User: The target is a PepSY domain-containing protein from Pseudomonadota.

Target sequence: MNKKLVPSLFIFVTLALLSACNEDDKEHKIPVSEVPSNIINIVQNALPGIALKEAEIEMEDNVTVYELEGKLINGNEYEIEITESGTIIKIELDD

Starting nanobody, numbered sequentially like the target: DVQLQASGGGSVQAGGSLRLSCVASQNVSSFNTLGWYRQVPGSQRERVALIVVSITIYAGSVEGRFTISRDNAKNSIYLQMNNLKPEDSAVYYCRAVLATAYWGQGTQVTVSS

A model of the two together, with the target as the first chain:
Amino acid sequence: MNKKLVPSLFIFVTLALLSACNEDDKEHKIPVSEVPSNIINIVQNALPGIALKEAEIEMEDNVTVYELEGKLINGNEYEIEITESGTIIKIELDD
Amino acid sequence: DVQLQASGGGSVQAGGSLRLSCVASQNVSSFNTLGWYRQVPGSQRERVALIVVSITIYAGSVEGRFTISRDNAKNSIYLQMNNLKPEDSAVYYCRAVLATAYWGQGTQVTVSS
């Protein structure tokens, strides 16, 4: 009978969330409607039929990256990273 | 080819104000991103302010003191800088992004204590 495993898992998850760095200038949530339309078009051409539902601006160094989250008809959810100039740098299945 | 012409820099005392201007050779409304960056010698350029569609975003060190804006009719973006501090001294560059980044030539801001 494993009485003590549950408290350890909660502590592990909590500590991972609190170690966030200094992010004053790094990440900003924005509405999808505030993402430039040509950025949206590039992503939708790459993932036809994706329903985008969340967006963030990531700002590191001199490069701005959009992080988009959306869902395809098959139910799969994706995270897409695309630069402000329109280069897709990551497409990742979100479990 | 896009050209950006920055102006409005100068010397002021701490607590003073300056307004930077950047005139583009093409419509500023067509760019994905418009912004102001600054650089001190020996350091990387740092982002100061950004306009994305209608959202404005500021570096934490300037928030509440600086305001970025644009005037599409004049093909210009602006940076209003209030309550200037010596640590704001830098060359300020405007930036506009479409398929590539375009930079202004820079304008020097010097804040003396």

Reply: All structures and binding effects here are computed, not measured.

User: What happens with nanobody Thr33 to Asp and Ile57 to Pro?

Reply: Thr33 in CDR1 hydrogen-bonds to target Glu84, and Ile57 in CDR2 rests against the target's His28, Ile57 and Met59. Predicted affinity decreases, so the starting design remains the parent. No reliable binding mode emerges, possibly because proline distorts CDR2.

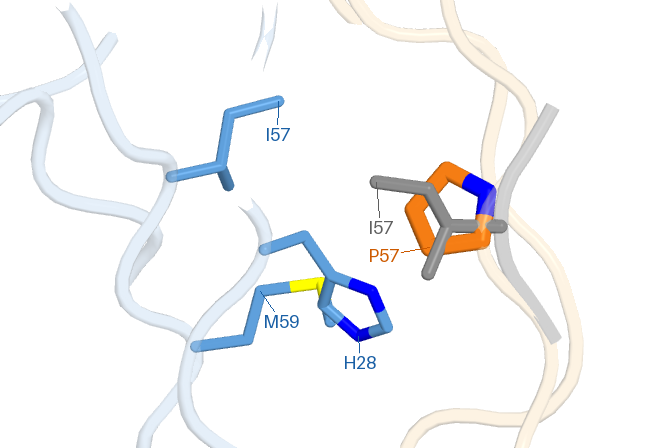
Binder Ile57 to Pro, old side chain gray and new orange, with target His28, Ile57 and Met59 in blue. Throughout, dashed lines are the polar contacts of just the one model drawn; the text counts only contacts that most of the models share.

User: And Val53 to Pro with Leu98 to Ala?

Reply: Val53 in CDR2 contacts target Glu34 and Pro36; Leu98 in CDR3 grazes target Asn38, Glu84 and Ser85. The pair is predicted to be deleterious. The mutant's placement is uncertain, though proline may again constrain the loop.

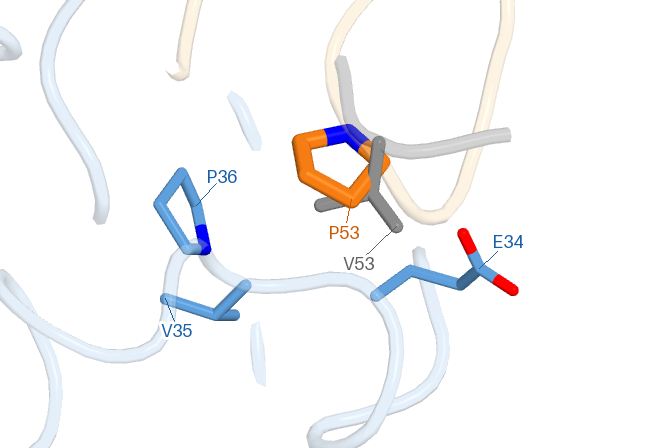
Val53 to Pro beside target Glu34, Val35 and Pro36.

User: What about Thr33 to Glu, Val53 to Thr and Ile55 to Tyr?

Reply: Thr33 bonds to target Glu84, Val53 meets target Glu34 and Pro36, and Ile55 in CDR2 touches target Ile30 and Glu34. Predicted affinity increases greatly, making this mutant the parent.

Glu33 hydrogen-bonds to target Thr64 and Tyr66, despite the nearby negative charge of target Glu84. Thr53 bonds to the backbone of target Glu34, and Tyr55 adds contact with target Pro31. Glutamate's reach, threonine's hydroxyl and the broad ring plausibly outweigh contacts lost elsewhere, but their contributions cannot be separated.

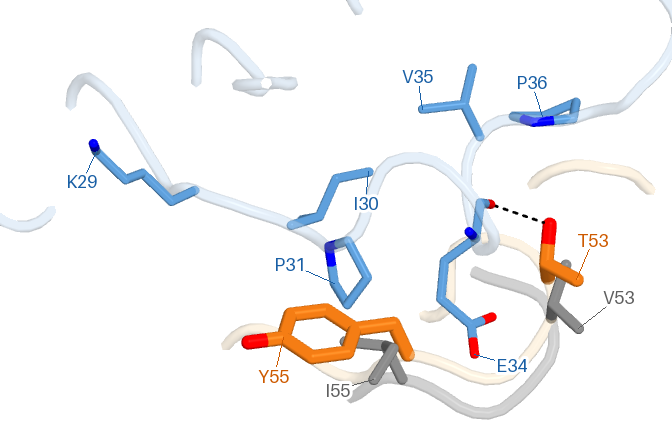
Ile55 to Tyr and Val53 to Thr near target Ile30, Pro31, Glu34 and Pro36.

User: Ser54 to Asn with Tyr55 to Leu?

Reply: Ser54 in CDR2 bonds to target Glu34 through both backbone and side chain, while Tyr55 covers target Ile30, Pro31 and Glu34. These mutations decrease predicted affinity. Asn54 keeps only the backbone bond and Leu55 misses target Pro31; either loss could be responsible.

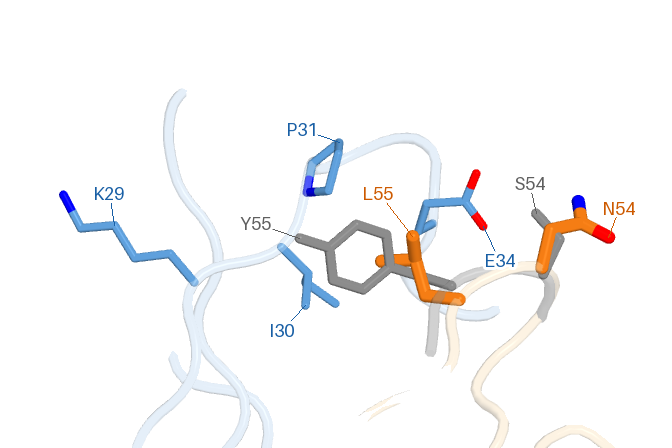
Tyr55 to Leu and Ser54 to Asn with target Ile30, Pro31 and Glu34.

User: How do Tyr58 to Ser and Arg95 to Ala fare?

Reply: Tyr58 in CDR2 brushes target His28. Arg95 in CDR3 forms a salt bridge with target Glu84 and bonds to the backbone of target Asn62. Predicted affinity decreases sharply. The nanobody binds differently in the model, with neither new residue holding a contact, and the missing salt bridge is a likely contributor.

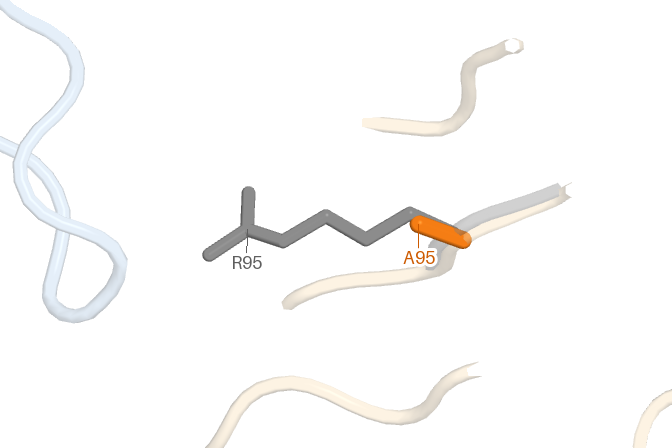
Arg95 to Ala, with no target residue near enough to draw.

User: Glu33 to Ala and Ala99 to Pro?

Reply: Glu33 bonds to target Thr64 and Tyr66, whereas Ala99 in CDR3 scarcely reaches target Ser85. The combination is predicted to be deleterious. Pro99 settles against target Ser85 and framework Tyr37 against target Asn62, but Ala33 makes no lasting contact. The added packing apparently cannot replace the hydrogen bonds.

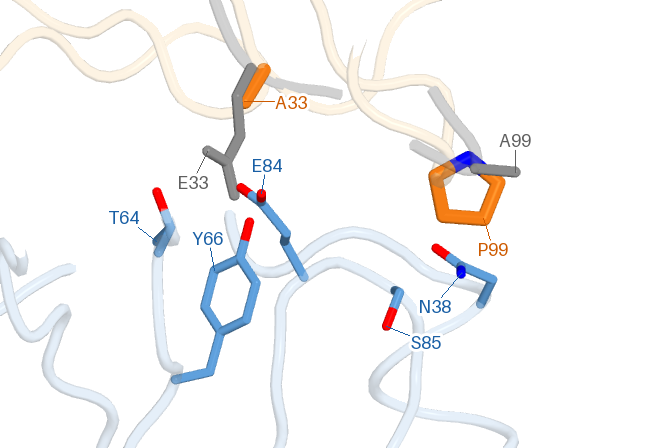
Glu33 to Ala and Ala99 to Pro among target Thr64, Tyr66, Glu84 and Ser85.

User: What of Thr53 to Pro with Tyr55 to Ile?

Reply: Thr53 bonds to the backbone of target Glu34, and Tyr55 lies over target Ile30, Pro31 and Glu34. There is a large decrease in predicted affinity, with no dependable pose. Losing both hydroxyl and ring while stiffening the loop may explain it.

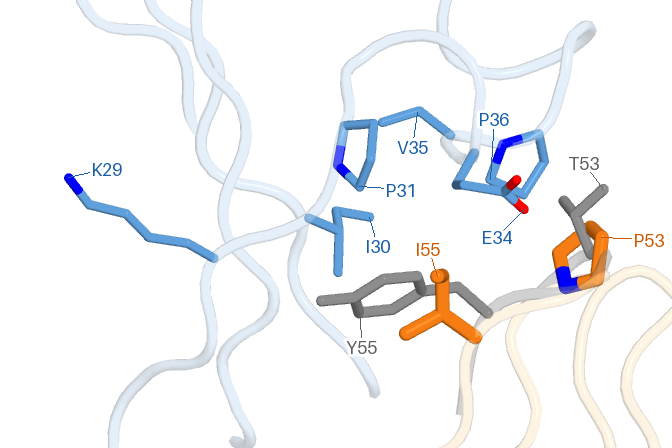
Tyr55 to Ile and Thr53 to Pro near target Ile30, Pro31, Glu34 and Pro36.

User: Ser54 to Ala and Tyr55 to Asp?

Reply: Both parent residues engage target Glu34, serine by hydrogen bonding and tyrosine by packing. The change is predicted to be strongly deleterious. The complex is unresolved, but alanine lacks the hydroxyl, and aspartate could repel that glutamate.

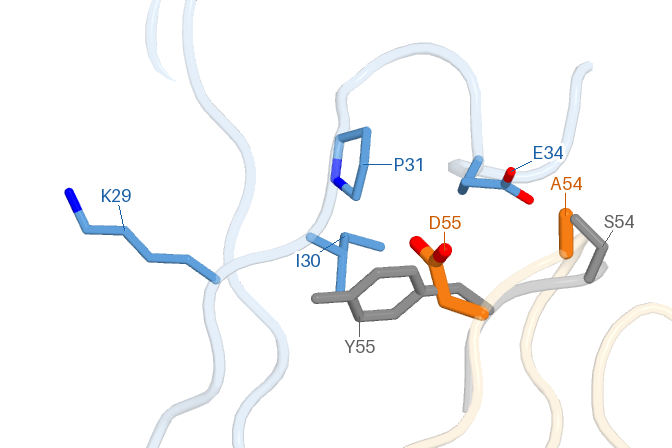
Tyr55 to Asp and Ser54 to Ala beside target Ile30, Pro31 and Glu34.

User: How about Ser54 to Arg, Tyr55 to Leu and Val97 to His?

Reply: Ser54 and Tyr55 hold the patch around target Glu34, and Val97 in CDR3 touches target Glu84. Predicted affinity decreases steeply. New contacts are uncertain; arginine may be too bulky for serine's place despite its complementary charge.

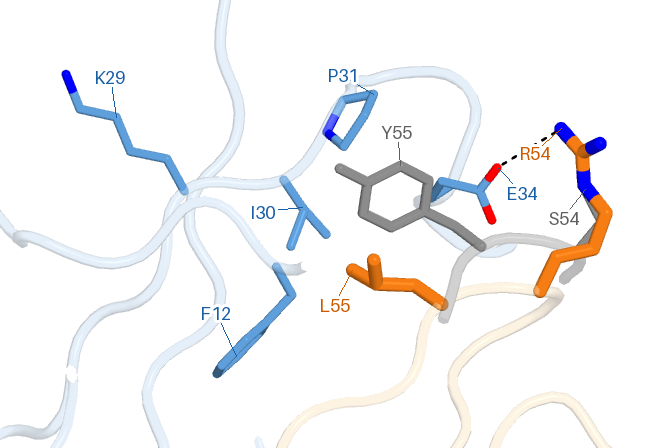
Tyr55 to Leu and Ser54 to Arg with target Lys29, Ile30, Pro31 and Glu34.

User: Leu50 to Arg with Ala101 to Met?

Reply: Leu50 in CDR2 leans on target Ile57, while Ala101 in CDR3 skims target Glu84. Together the mutations are predicted to be highly deleterious. No convincing arrangement appears, perhaps because arginine brings charge into a hydrophobic contact.

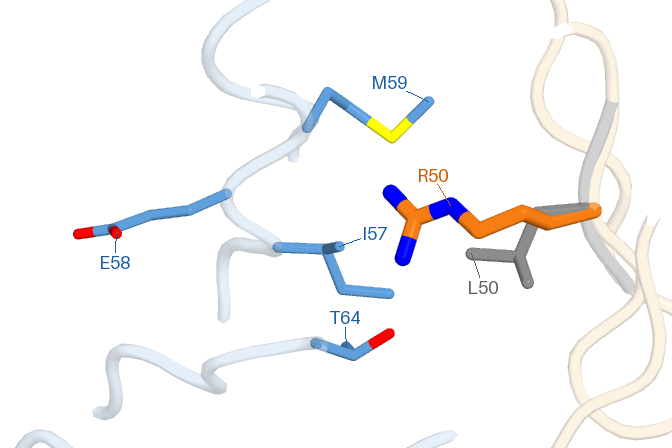
Leu50 to Arg near target Ile57, Glu58, Met59 and Thr64.

User: And Val52 to Thr with Tyr55 to Arg?

Reply: Val52 in CDR2 nestles among target Pro36, Ile57 and Tyr66, and Tyr55 covers target Ile30, Pro31 and Glu34. Predicted affinity decreases markedly, leaving no trustworthy pose. Both mutations add polarity against largely nonpolar surfaces, which is probably unfavorable.

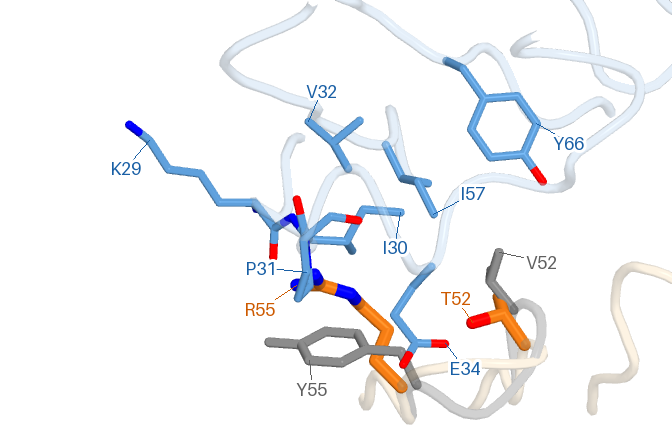
Val52 to Thr and Tyr55 to Arg among target Ile30, Pro31, Glu34, Ile57 and Tyr66.

User: What about Tyr55 to His and Val97 to Met?

Reply: Tyr55 contacts target Ile30, Pro31 and Glu34, and Val97 meets target Glu84. The pair is predicted to be beneficial, and this mutant becomes the parent.

His55 preserves the ring's packing, bonds to the backbone of target Lys29, and uses its own backbone to bond to target Glu34. Met97 spans target Glu84 and Ser85. Binder Tyr37 gains contacts with target Asn62 as binder Arg95 and Trp103 lose theirs. A compact polar ring and a longer flexible side chain may both help.

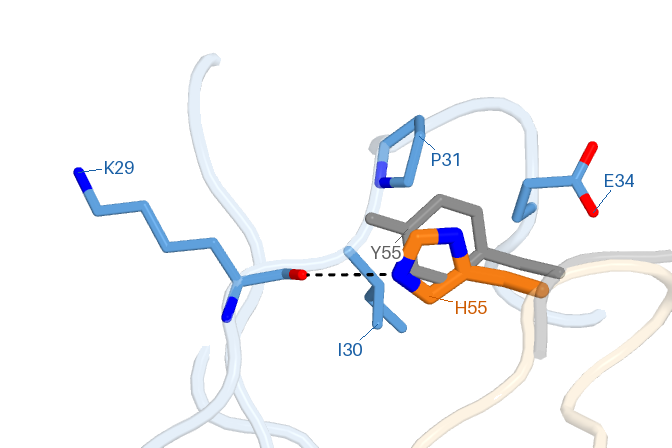
Tyr55 to His beside target Lys29, Ile30, Pro31 and Glu34.

User: Glu33 to Pro, Leu50 to Trp and Ser54 to Asn?

Reply: Glu33 bonds to target Thr64 and Tyr66, Leu50 now touches target Met59, and Ser54 bonds to target Glu34. Predicted affinity decreases greatly, and the nanobody shifts. Trp50 still meets target Met59, but Pro33 merely rests on target Thr64 and Asn54 hardly reaches target Glu34. Lost hydrogen bonds, including some from binder Asn32 and Arg47, are the likely cost.

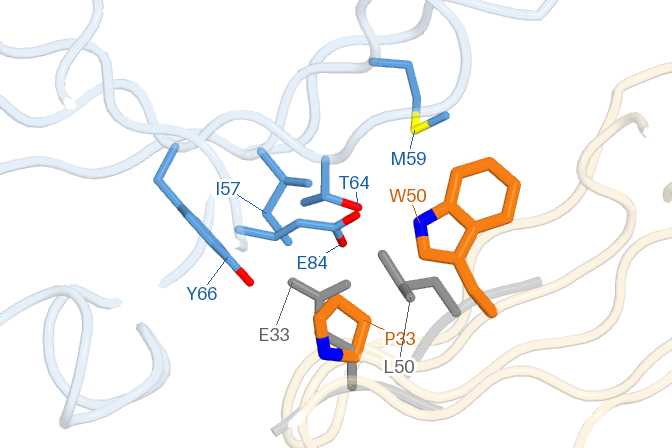
Glu33 to Pro and Leu50 to Trp near target Met59, Thr64 and Tyr66.

User: Glu33 to Ser with Ser54 to Met?

Reply: The parent's Glu33 bonds to target Thr64 and Tyr66, and its Ser54 to target Glu34. Replacing both is predicted to be severely deleterious. The geometry is uncertain, but serine may be too short at 33, and methionine offers no hydroxyl at 54.

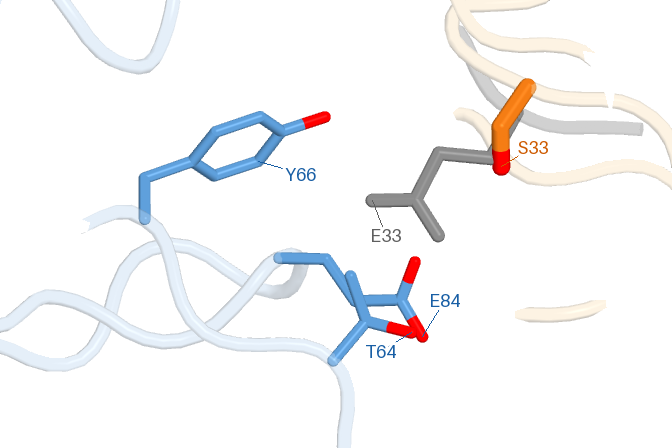
Glu33 to Ser with target Thr64, Tyr66 and Glu84.

User: How do Ser54 to Asp, His55 to Gln and Arg95 to Phe fare?

Reply: Ser54 bonds to target Glu34, His55 engages target Lys29, Ile30, Pro31 and Glu34, and Arg95 pairs with target Glu84. Predicted affinity decreases substantially, with no clear binding mode. Charge repulsion at 54, the missing ring and the lost salt bridge could each contribute.

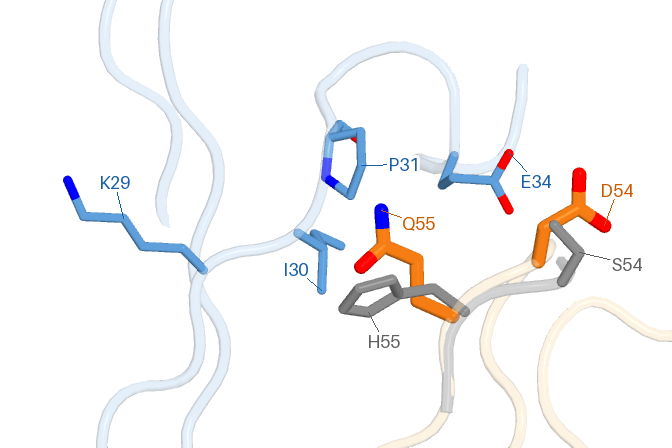
His55 to Gln and Ser54 to Asp beside target Lys29, Ile30, Pro31 and Glu34.

User: Glu33 to His and Leu50 to Tyr?

Reply: Glu33 links to target Thr64 and Tyr66, while Leu50 sits against target Met59. These mutations are predicted to be strongly deleterious. There are no reliable contacts to explain why, though rigid rings may fit poorly here.

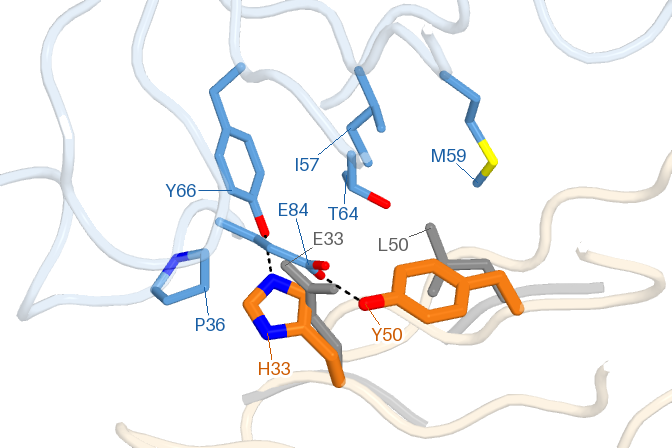
Glu33 to His and Leu50 to Tyr among target Met59, Thr64, Tyr66 and Glu84.

User: And Glu33 to Thr with Met97 to Val?

Reply: Glu33 bonds to target Thr64 and Tyr66, and Met97 lies across target Glu84 and Ser85. Restoring the starting residues sharply decreases predicted affinity. Val97 keeps both partners, but Thr33 bonds to target Glu84 instead. Binder Asn32 gains contacts while framework Tyr37 and Arg47 lose some. This suggests position 33 matters more, although it is not isolated.

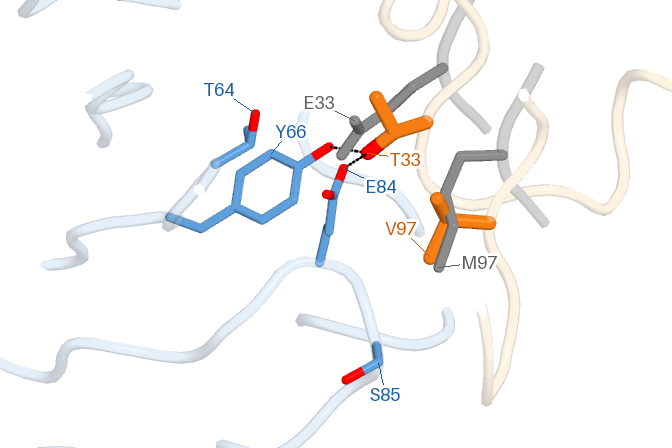
Glu33 to Thr and Met97 to Val near target Thr64, Tyr66, Glu84 and Ser85.

User: Which design comes out best, and what does this target want?

Reply: The best carries Thr33 to Glu, Val53 to Thr, Ile55 to His and Val97 to Met. Its interface is confidently modelled, and its predicted affinity is far above the starting design's.

Its sequence: DVQLQASGGGSVQAGGSLRLSCVASQNVSSFNELGWYRQVPGSQRERVALIVTSHTIYAGSVEGRFTISRDNAKNSIYLQMNNLKPEDSAVYYCRAMLATAYWGQGTQVTVSS

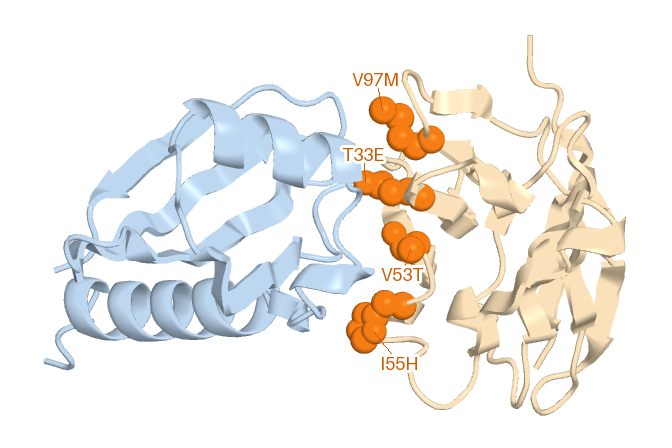
The whole complex, target pale blue and nanobody pale orange, with side chains that differ from the start as orange spheres.

Every mutant combines mutations, so individual preferences are inferences. The predictions favor a long hydrogen-bond acceptor, glutamate, at binder position 33 to reach target Thr64 and Tyr66. Around target Glu34, they favor the small hydroxyl-bearing Thr53 and Ser54, followed by a ring at 55, preferably histidine, against target Ile30 and Pro31.

They also favor aliphatic residues at binder positions 50, 52 and 57 over the surface that includes target Pro36, Ile57 and Met59. Positively charged Arg95 pairs with target Glu84, Met97 packs alongside, and framework Tyr37 and Arg47 hold the target loop around Asn62.

The predictions argue against proline in CDR2, replacing Ser54 or Arg95, short or cyclic side chains at 33, charged or aromatic ones at 50, and aspartate or arginine at 55.